Design review of a minibinder against the FF domain of Rho GTPase-activating protein 190

The site on the FF domain of Drosophila melanogaster Rho GTPase-activating protein 190 posed a problem of mixed chemistry. Aromatic and aliphatic side chains lay among polar groups across a loop and its neighbouring helices, so a binder had to cover greasy surface while replacing the hydrogen bonds that buried polar groups would otherwise make with water. All structures and effects on binding described here came from computational prediction, not measurement.

The target sequence was: YQESAKSRKELLDTRSEAVTRLIRNQITDYHVLWSQGSKMLSQYREWNEFLNIFGHEAGQKLFRRHMKK

The starting design, a helical minibinder of 91 residues, was: SEEVSEEERERNERVLAALKKRLRRVIRKVKKMKMSKKDRKHANKSIATIKMLIAEFNASKPDGAQKAKNLKSDIKQLLKDSRKANAAAQQ

Here is the predicted structure of the unmutated complex.
Amino acid sequence: YQESAKSRKELLDTRSEAVTRLIRNQITDYHVLWSQGSKMLSQYREWNEFLNIFGHEAGQKLFRRHMKK
Amino acid sequence: SEEVSEEERERNERVLAALKKRLRRVIRKVKKMKMSKKDRKHANKSIATIKMLIAEFNASKPDGAQKAKNLKSDIKQLLKDSRKANAAAQQ
């Protein structure tokens, strides 16, 4: 369990960095609603895999963090 | 691939009705807020987008419940962004 938990955290950190870069590169309008942003990002495997592994709330958190700017 | 149960469809319709009511209240609040012309334009665009997504909503689809959650988040975002714009305009 400890080894699995450490591995999952490392996966989360790695995938979060990749998804953050994806959001930064693809979402250039800071007034995009979550519904619009998630629909646009859904065309990317990297985004869909992140949501499948970590859930919609985790993805939304990264999106909203980007949109705070 | 299949439509959801009648019970789930009715639940989704009830959630959507509640979201429409919430949107009306949020629009009234946003209309009373002072904000820059730029921020007002963005708020109006967000309102129009949410109305369009509500009009496209299909309570019978398997993703209906998730789309309703997304709409709720959009309405919250609209209100939060408008309050920030209002605070900025009062400085």

The site comprised the target's loop from D29 to L33, its helical residues W34, S35, Q36, H56, Q60 and F63, and K68 near the end of the chain. The starting design could not be placed on the target with confidence. Each variant was made from, and compared with, the best design so far, called the baseline. All substitutions were in the binder.

S73A, in the third helix, ranked level with the starting design and was not kept. Alanine removed a hydroxyl and generally favors a helix, but the binder had no dependable placement with either residue.

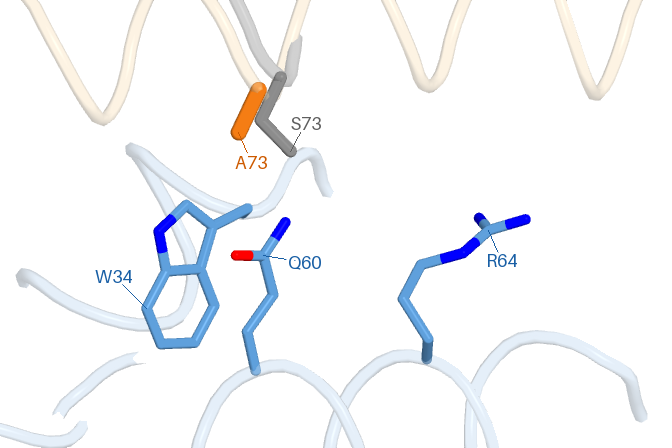
S73A with target W34, Q60 and R64, showing the old side chain in gray, the new one in orange and target residues in blue. In every panel, a dashed line is a polar contact in that particular model; a bond that most other predictions lack is treated as absent in the text.

H42S/N70F scored below the baseline. It took an imidazole ring from the second helix and replaced a small amide with a phenyl ring on the third. Neither design docked convincingly, so no contact could account for the decline.

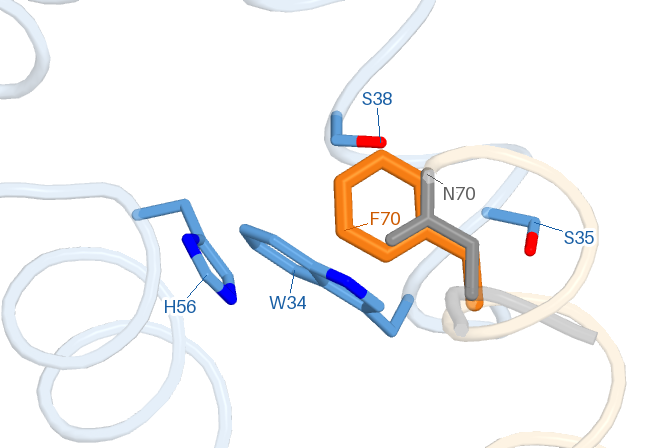
N70F with target W34, S35, S38 and H56.

With R11E/N86E, predicted binding was slightly weaker. Glutamates in the first and third helices made the binder's net charge less positive, but its position stayed uncertain and the two effects could not be separated.

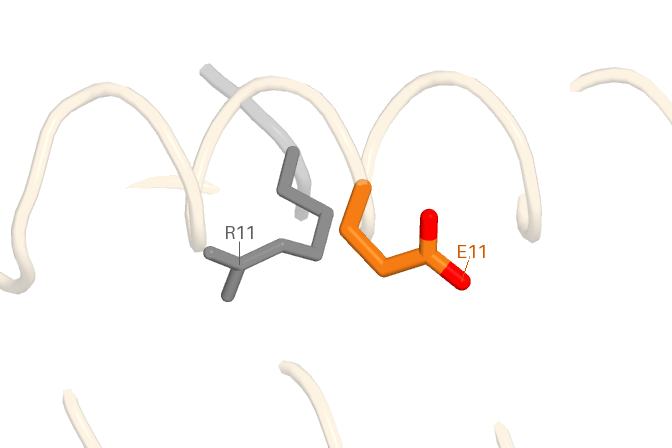
R11E, with no target residue close enough to draw.

D74K ranked lower than the baseline. A short acid on the third helix became a long, flexible base. The carboxylate may have been useful there, although neither model was reliable enough to show a partner for it.

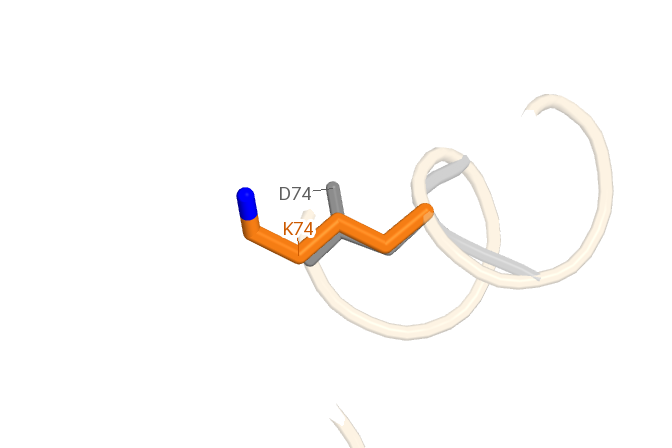
D74K, with the old binder laid onto the new pose and no target residue close enough to draw.

N70F on its own also weakened predicted binding. The complex remained ill defined, but this variant showed that phenylalanine at position 70 was enough to lower the ranking without H42S.

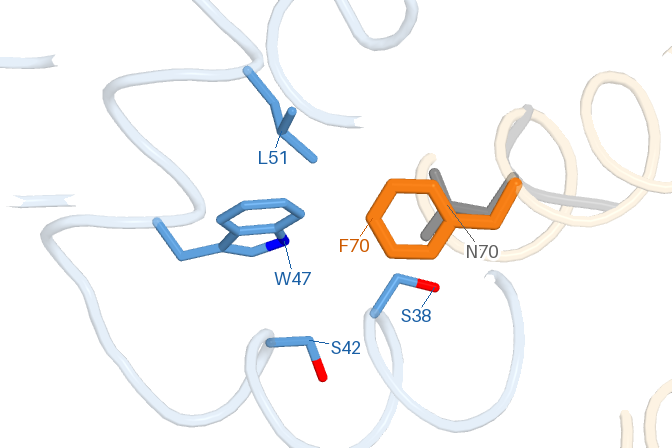
N70F, with the old binder laid onto the new pose, beside target S38, S42, W47 and L51.

T49I/E56D scored slightly below the baseline. Both substitutions lay in the second helix, one trading a hydroxyl for more hydrocarbon and the other shortening an acid. No trustworthy contacts were available to explain the small loss.

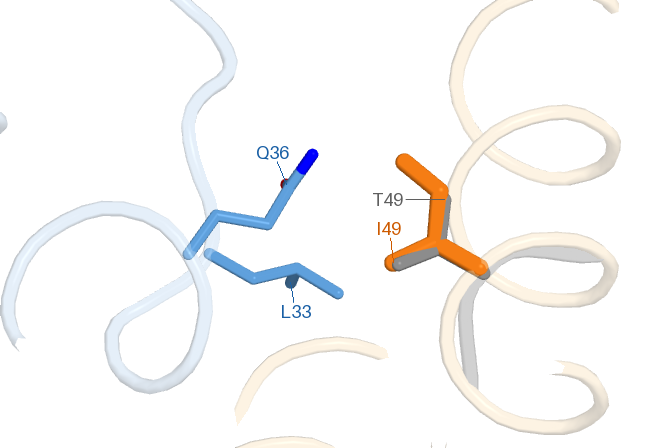
T49I with target L33 and Q36.

N58D/N70S ranked lower, leaving the starting design as the baseline. It put a charge in a binder loop and shortened the polar side chain at position 70. Again no clear binding mode emerged, and either substitution could have been responsible.

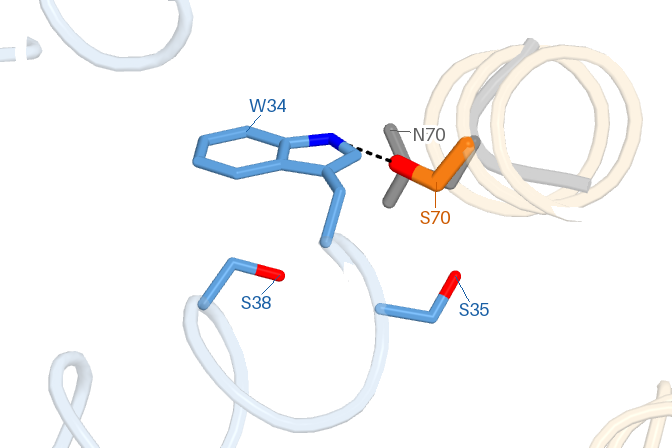
N70S with target W34, S35 and S38.

H42Y/L53Y strengthened predicted binding and became the baseline. The binder now took up a defined position, with both new tyrosines of its second helix on the target: Y42 lay against target H31, and Y53 against target S35, Q36 and K39. Tyrosine offers a broad ring with a polar tip, which plausibly suited these partly polar patches, although this variant did not apportion the gain. On the binder's third helix, N70 and D74 were hydrogen bonded around target W34 and S35.

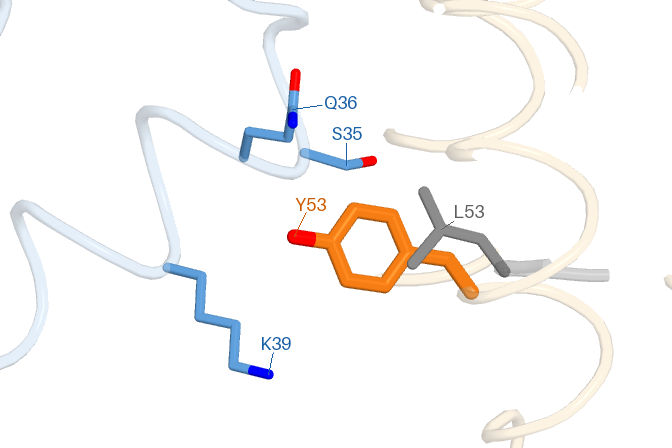
L53Y with target S35, Q36 and K39.

With Y42H/G64A, the modelled interface deteriorated. The restored histidine still rested on target H31 and even added hydrogen bonds to that residue, including its backbone. Binder position 64, in the third helix, had no persistent target contact as glycine or alanine. The larger tyrosine ring may have been worth more than the added bonds, but an indirect cost from G64A could not be excluded.

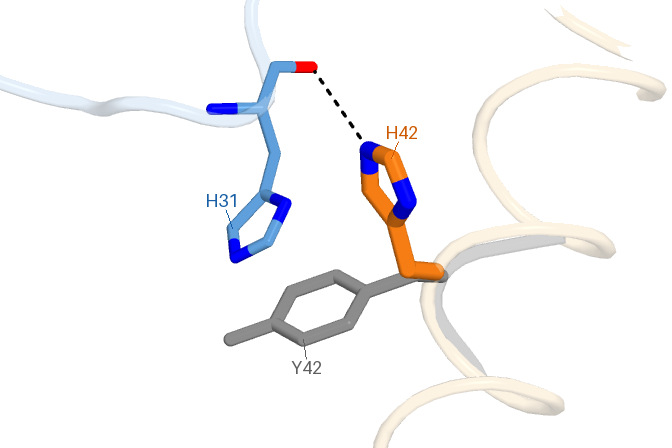
Y42H with target H31.

N70Q/D74F scored far below the baseline. Binder N70 had packed against target W34 and hydrogen bonded to it. Binder D74 had nestled against target L33 and S35, bonding to the backbone of W34 and S35 and to the S35 side chain. After the substitutions, the binder no longer had a definite position. A carboxylate suits the exposed backbone NH groups at the start of a helix, whereas phenylalanine cannot take over those bonds. That was a likely cause, though the longer amide at position 70 may have contributed.

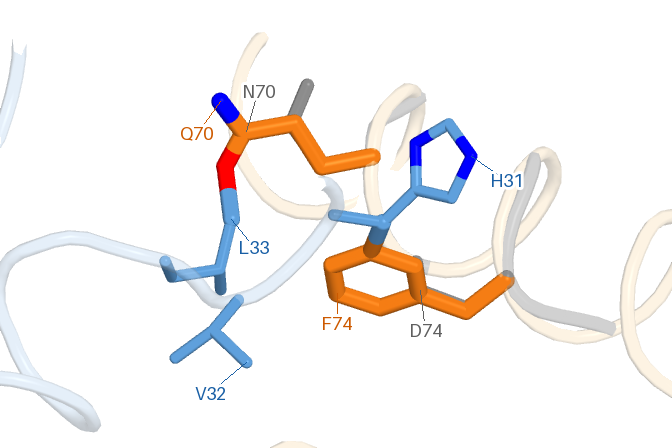
N70Q/D74F, with the old binder laid onto the new pose, beside target H31, V32 and L33.

Predicted binding was weaker with S73H. The serine had formed a hydrogen bond to target Q60, and with histidine the docking became uncertain. The imidazole may have fitted poorly where the short hydroxyl had sat, but the model was too unsettled to show how.

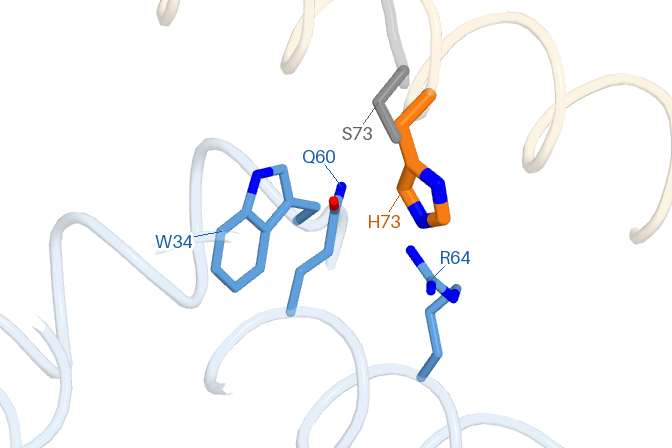
S73H with target W34, Q60 and R64.

Y53S/D74L ranked far lower. Serine removed the ring that had covered target S35, Q36 and K39, while leucine, though similar in shape to aspartate, could not accept hydrogen bonds from target W34 and S35. No reliable placement survived. Because both contacting helices were altered at once, the loss could not be assigned to either.

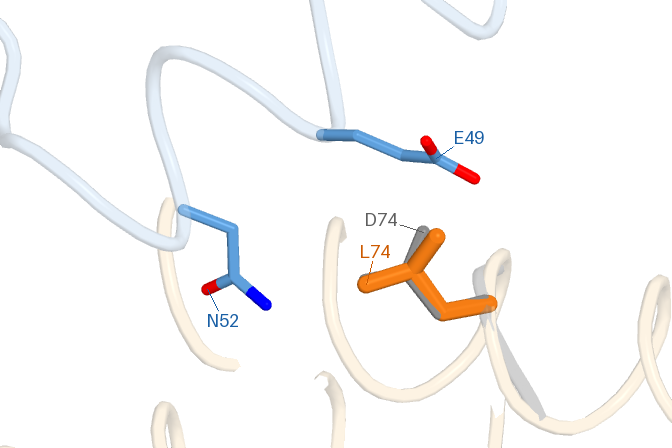
D74L, with the old binder laid onto the new pose, beside target E49 and N52.

Y42Q/Q66T made predicted binding much weaker. Binder Y42 had leaned on target H31, and binder Q66, in the third helix, on target H56; the variant had no settled arrangement. Glutamine lacks an aromatic face and threonine has less reach than glutamine, so packing may have been lost on both sides of the site.

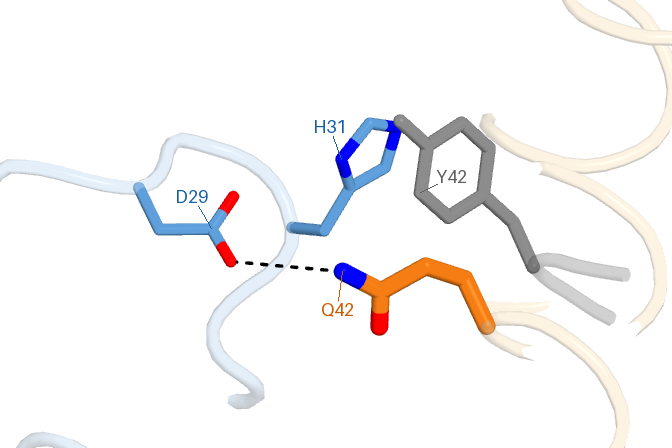
Y42Q with target D29 and H31.

The modelled interface deteriorated sharply with Q66N/N70W. The side chain that had reached target H56 was shortened, the amide bonded to target W34 gave way to a bulky indole, and the binder could no longer be located with confidence. Together with N70F, this suggested that position 70 was a poor place for a large ring, although Q66N was never tested alone.

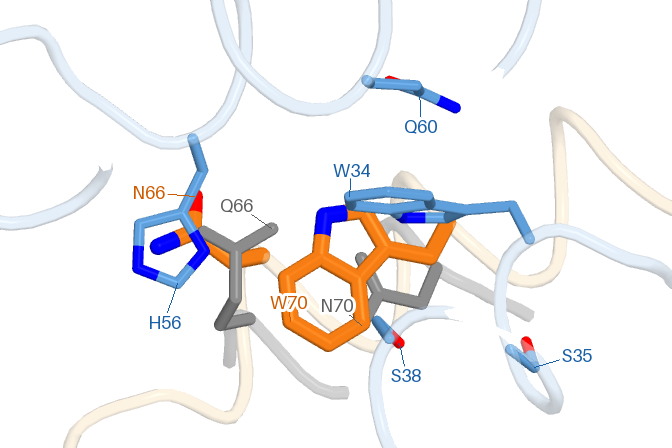
Q66N/N70W with target W34, S35, S38, H56 and Q60.

N70D scored slightly above the baseline and was carried forward. Aspartate kept the packing and hydrogen bond with target W34 and added a hydrogen bond to target H56. It has nearly the shape of asparagine, and its charged oxygens are good acceptors for indole and imidazole NH groups, which probably explained the modest gain.

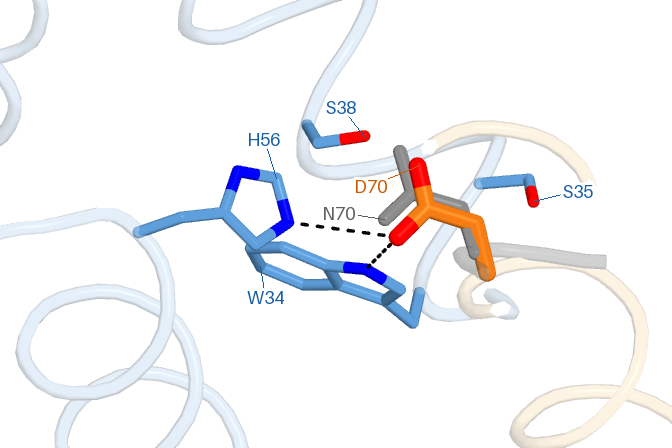
N70D with target W34, S35, S38 and H56.

L79I/D81F improved the modelled interface, and both third-helix substitutions entered the baseline. Position 79 made no lasting contact with the target before or after. Binder D81 had made none either, but F81 packed against target Y30 and H31. The second helix also engaged that loop more fully: binder K38 lay against target Y30, binder D39 hydrogen bonded to it, and binder Y42 bonded to target D29. A ring beside the loop's aromatic residues was an appealing explanation, but neither substitution was made alone.

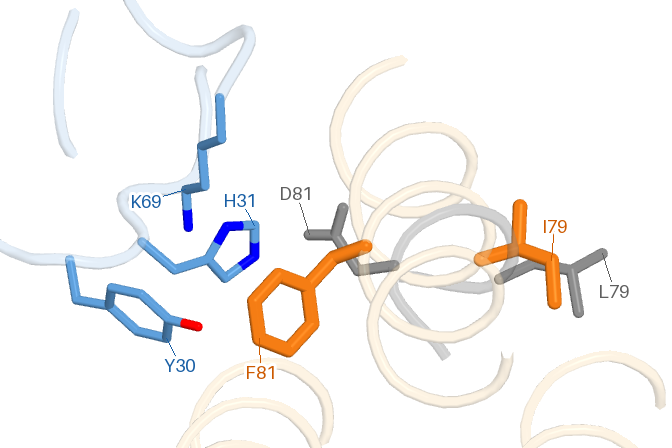
L79I/D81F with target Y30, H31 and K69.

F81M left predicted binding essentially unchanged and was not adopted. Methionine only grazed target L33, in place of the ring's packing on target Y30 and H31, and the recently gained contacts of binder K38, D39 and Y42 disappeared. The contacts therefore did not explain the ranking. The preceding gain may have owed more to removing the aspartate, to general hydrophobicity at position 81 or to L79I than to the ring itself.

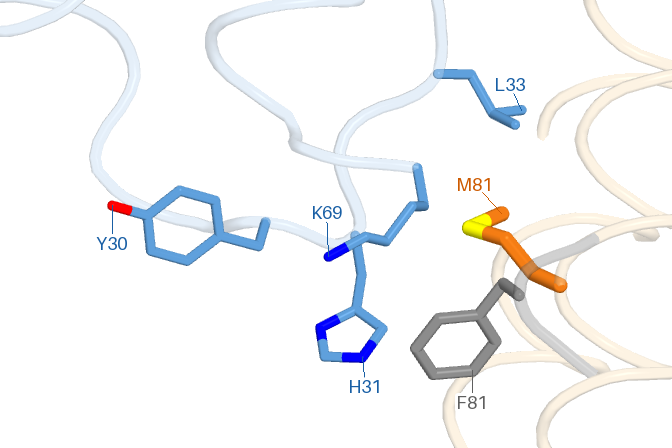
F81M with target Y30, H31, L33 and K69.

K84M ranked about the same as the baseline, which was retained. The lysine, late in the third helix, had just brushed target K68, and methionine found no regular partner. Elsewhere, binder D39 gained packing against target Y30. Removing a positive charge near a target lysine might have eased repulsion, but the position seemed too peripheral to matter.

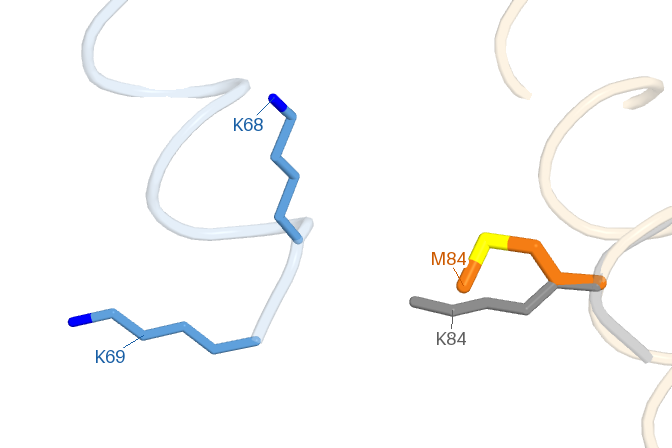
K84M with target K68 and K69.

S73Y scored level with the baseline and was not kept. Tyrosine exchanged the serine's hydrogen bond to target Q60 for packing against target W34, Q60 and R64. Meanwhile, binder K38 and D39 lost their contacts with target Y30, and binder Y42 lost its bond to target D29, so gains in one place may have offset losses in another. Since tyrosine was tolerated, bulk alone was unlikely to explain the result for S73H, which had been made on an earlier baseline.

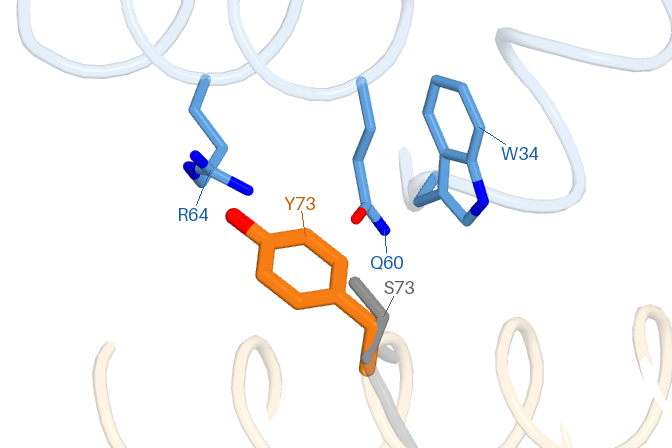
S73Y with target W34, Q60 and R64.

The best design overall carried H42Y/L53Y/N70D/L79I/D81F. It ranked far higher than the starting design, and its interface was predicted with moderate confidence.

Its sequence was: SEEVSEEERERNERVLAALKKRLRRVIRKVKKMKMSKKDRKYANKSIATIKMYIAEFNASKPDGAQKAKDLKSDIKQLIKFSRKANAAAQQ

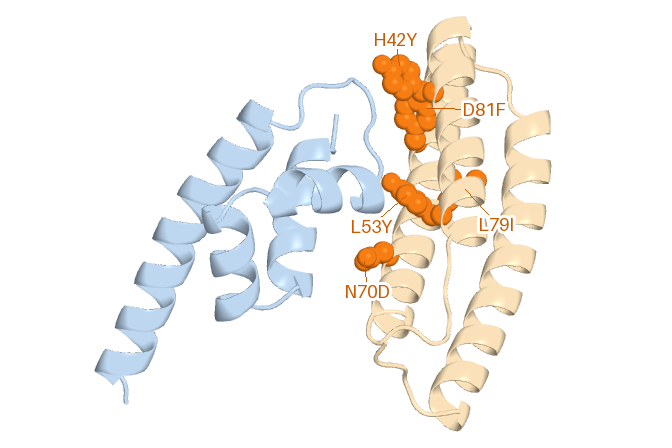
The whole final complex, with the target in pale blue, the binder in pale orange and side chains that differ from the start as orange spheres.

Taken together, the predictions favored a binder that met the segment around target W34 with compact polar side chains from its third helix. Binder D74 bonded to the backbone of target W34 and S35 and to the S35 side chain, and every variant that replaced it ranked lower. Position 70 did best as aspartate, with asparagine close behind. In the final model it packed against and bonded to target W34, while the bond to target H56 came from binder Q66. Binder S73 bonded to target Q60, and binder Q77, which was never varied, to the backbone of target V32 and W34.

Around that polar centre, the predictions favored tyrosines at binder positions 42 and 53, the first against target D29, Y30 and H31 and the second against target S35 and Q36. Between them, binder S46, T49 and I50 covered target L33. Alongside binder I79, phenylalanine and methionine served about equally at position 81. The substitutions to avoid, on this computed evidence, were large rings at position 70, basic or hydrophobic residues at 74, histidine at 73 and removal of either tyrosine, though several of these were seen only in paired substitutions. Added contacts did not reliably bring a higher rank, so each substitution had to be judged by its effect on the whole modelled interface.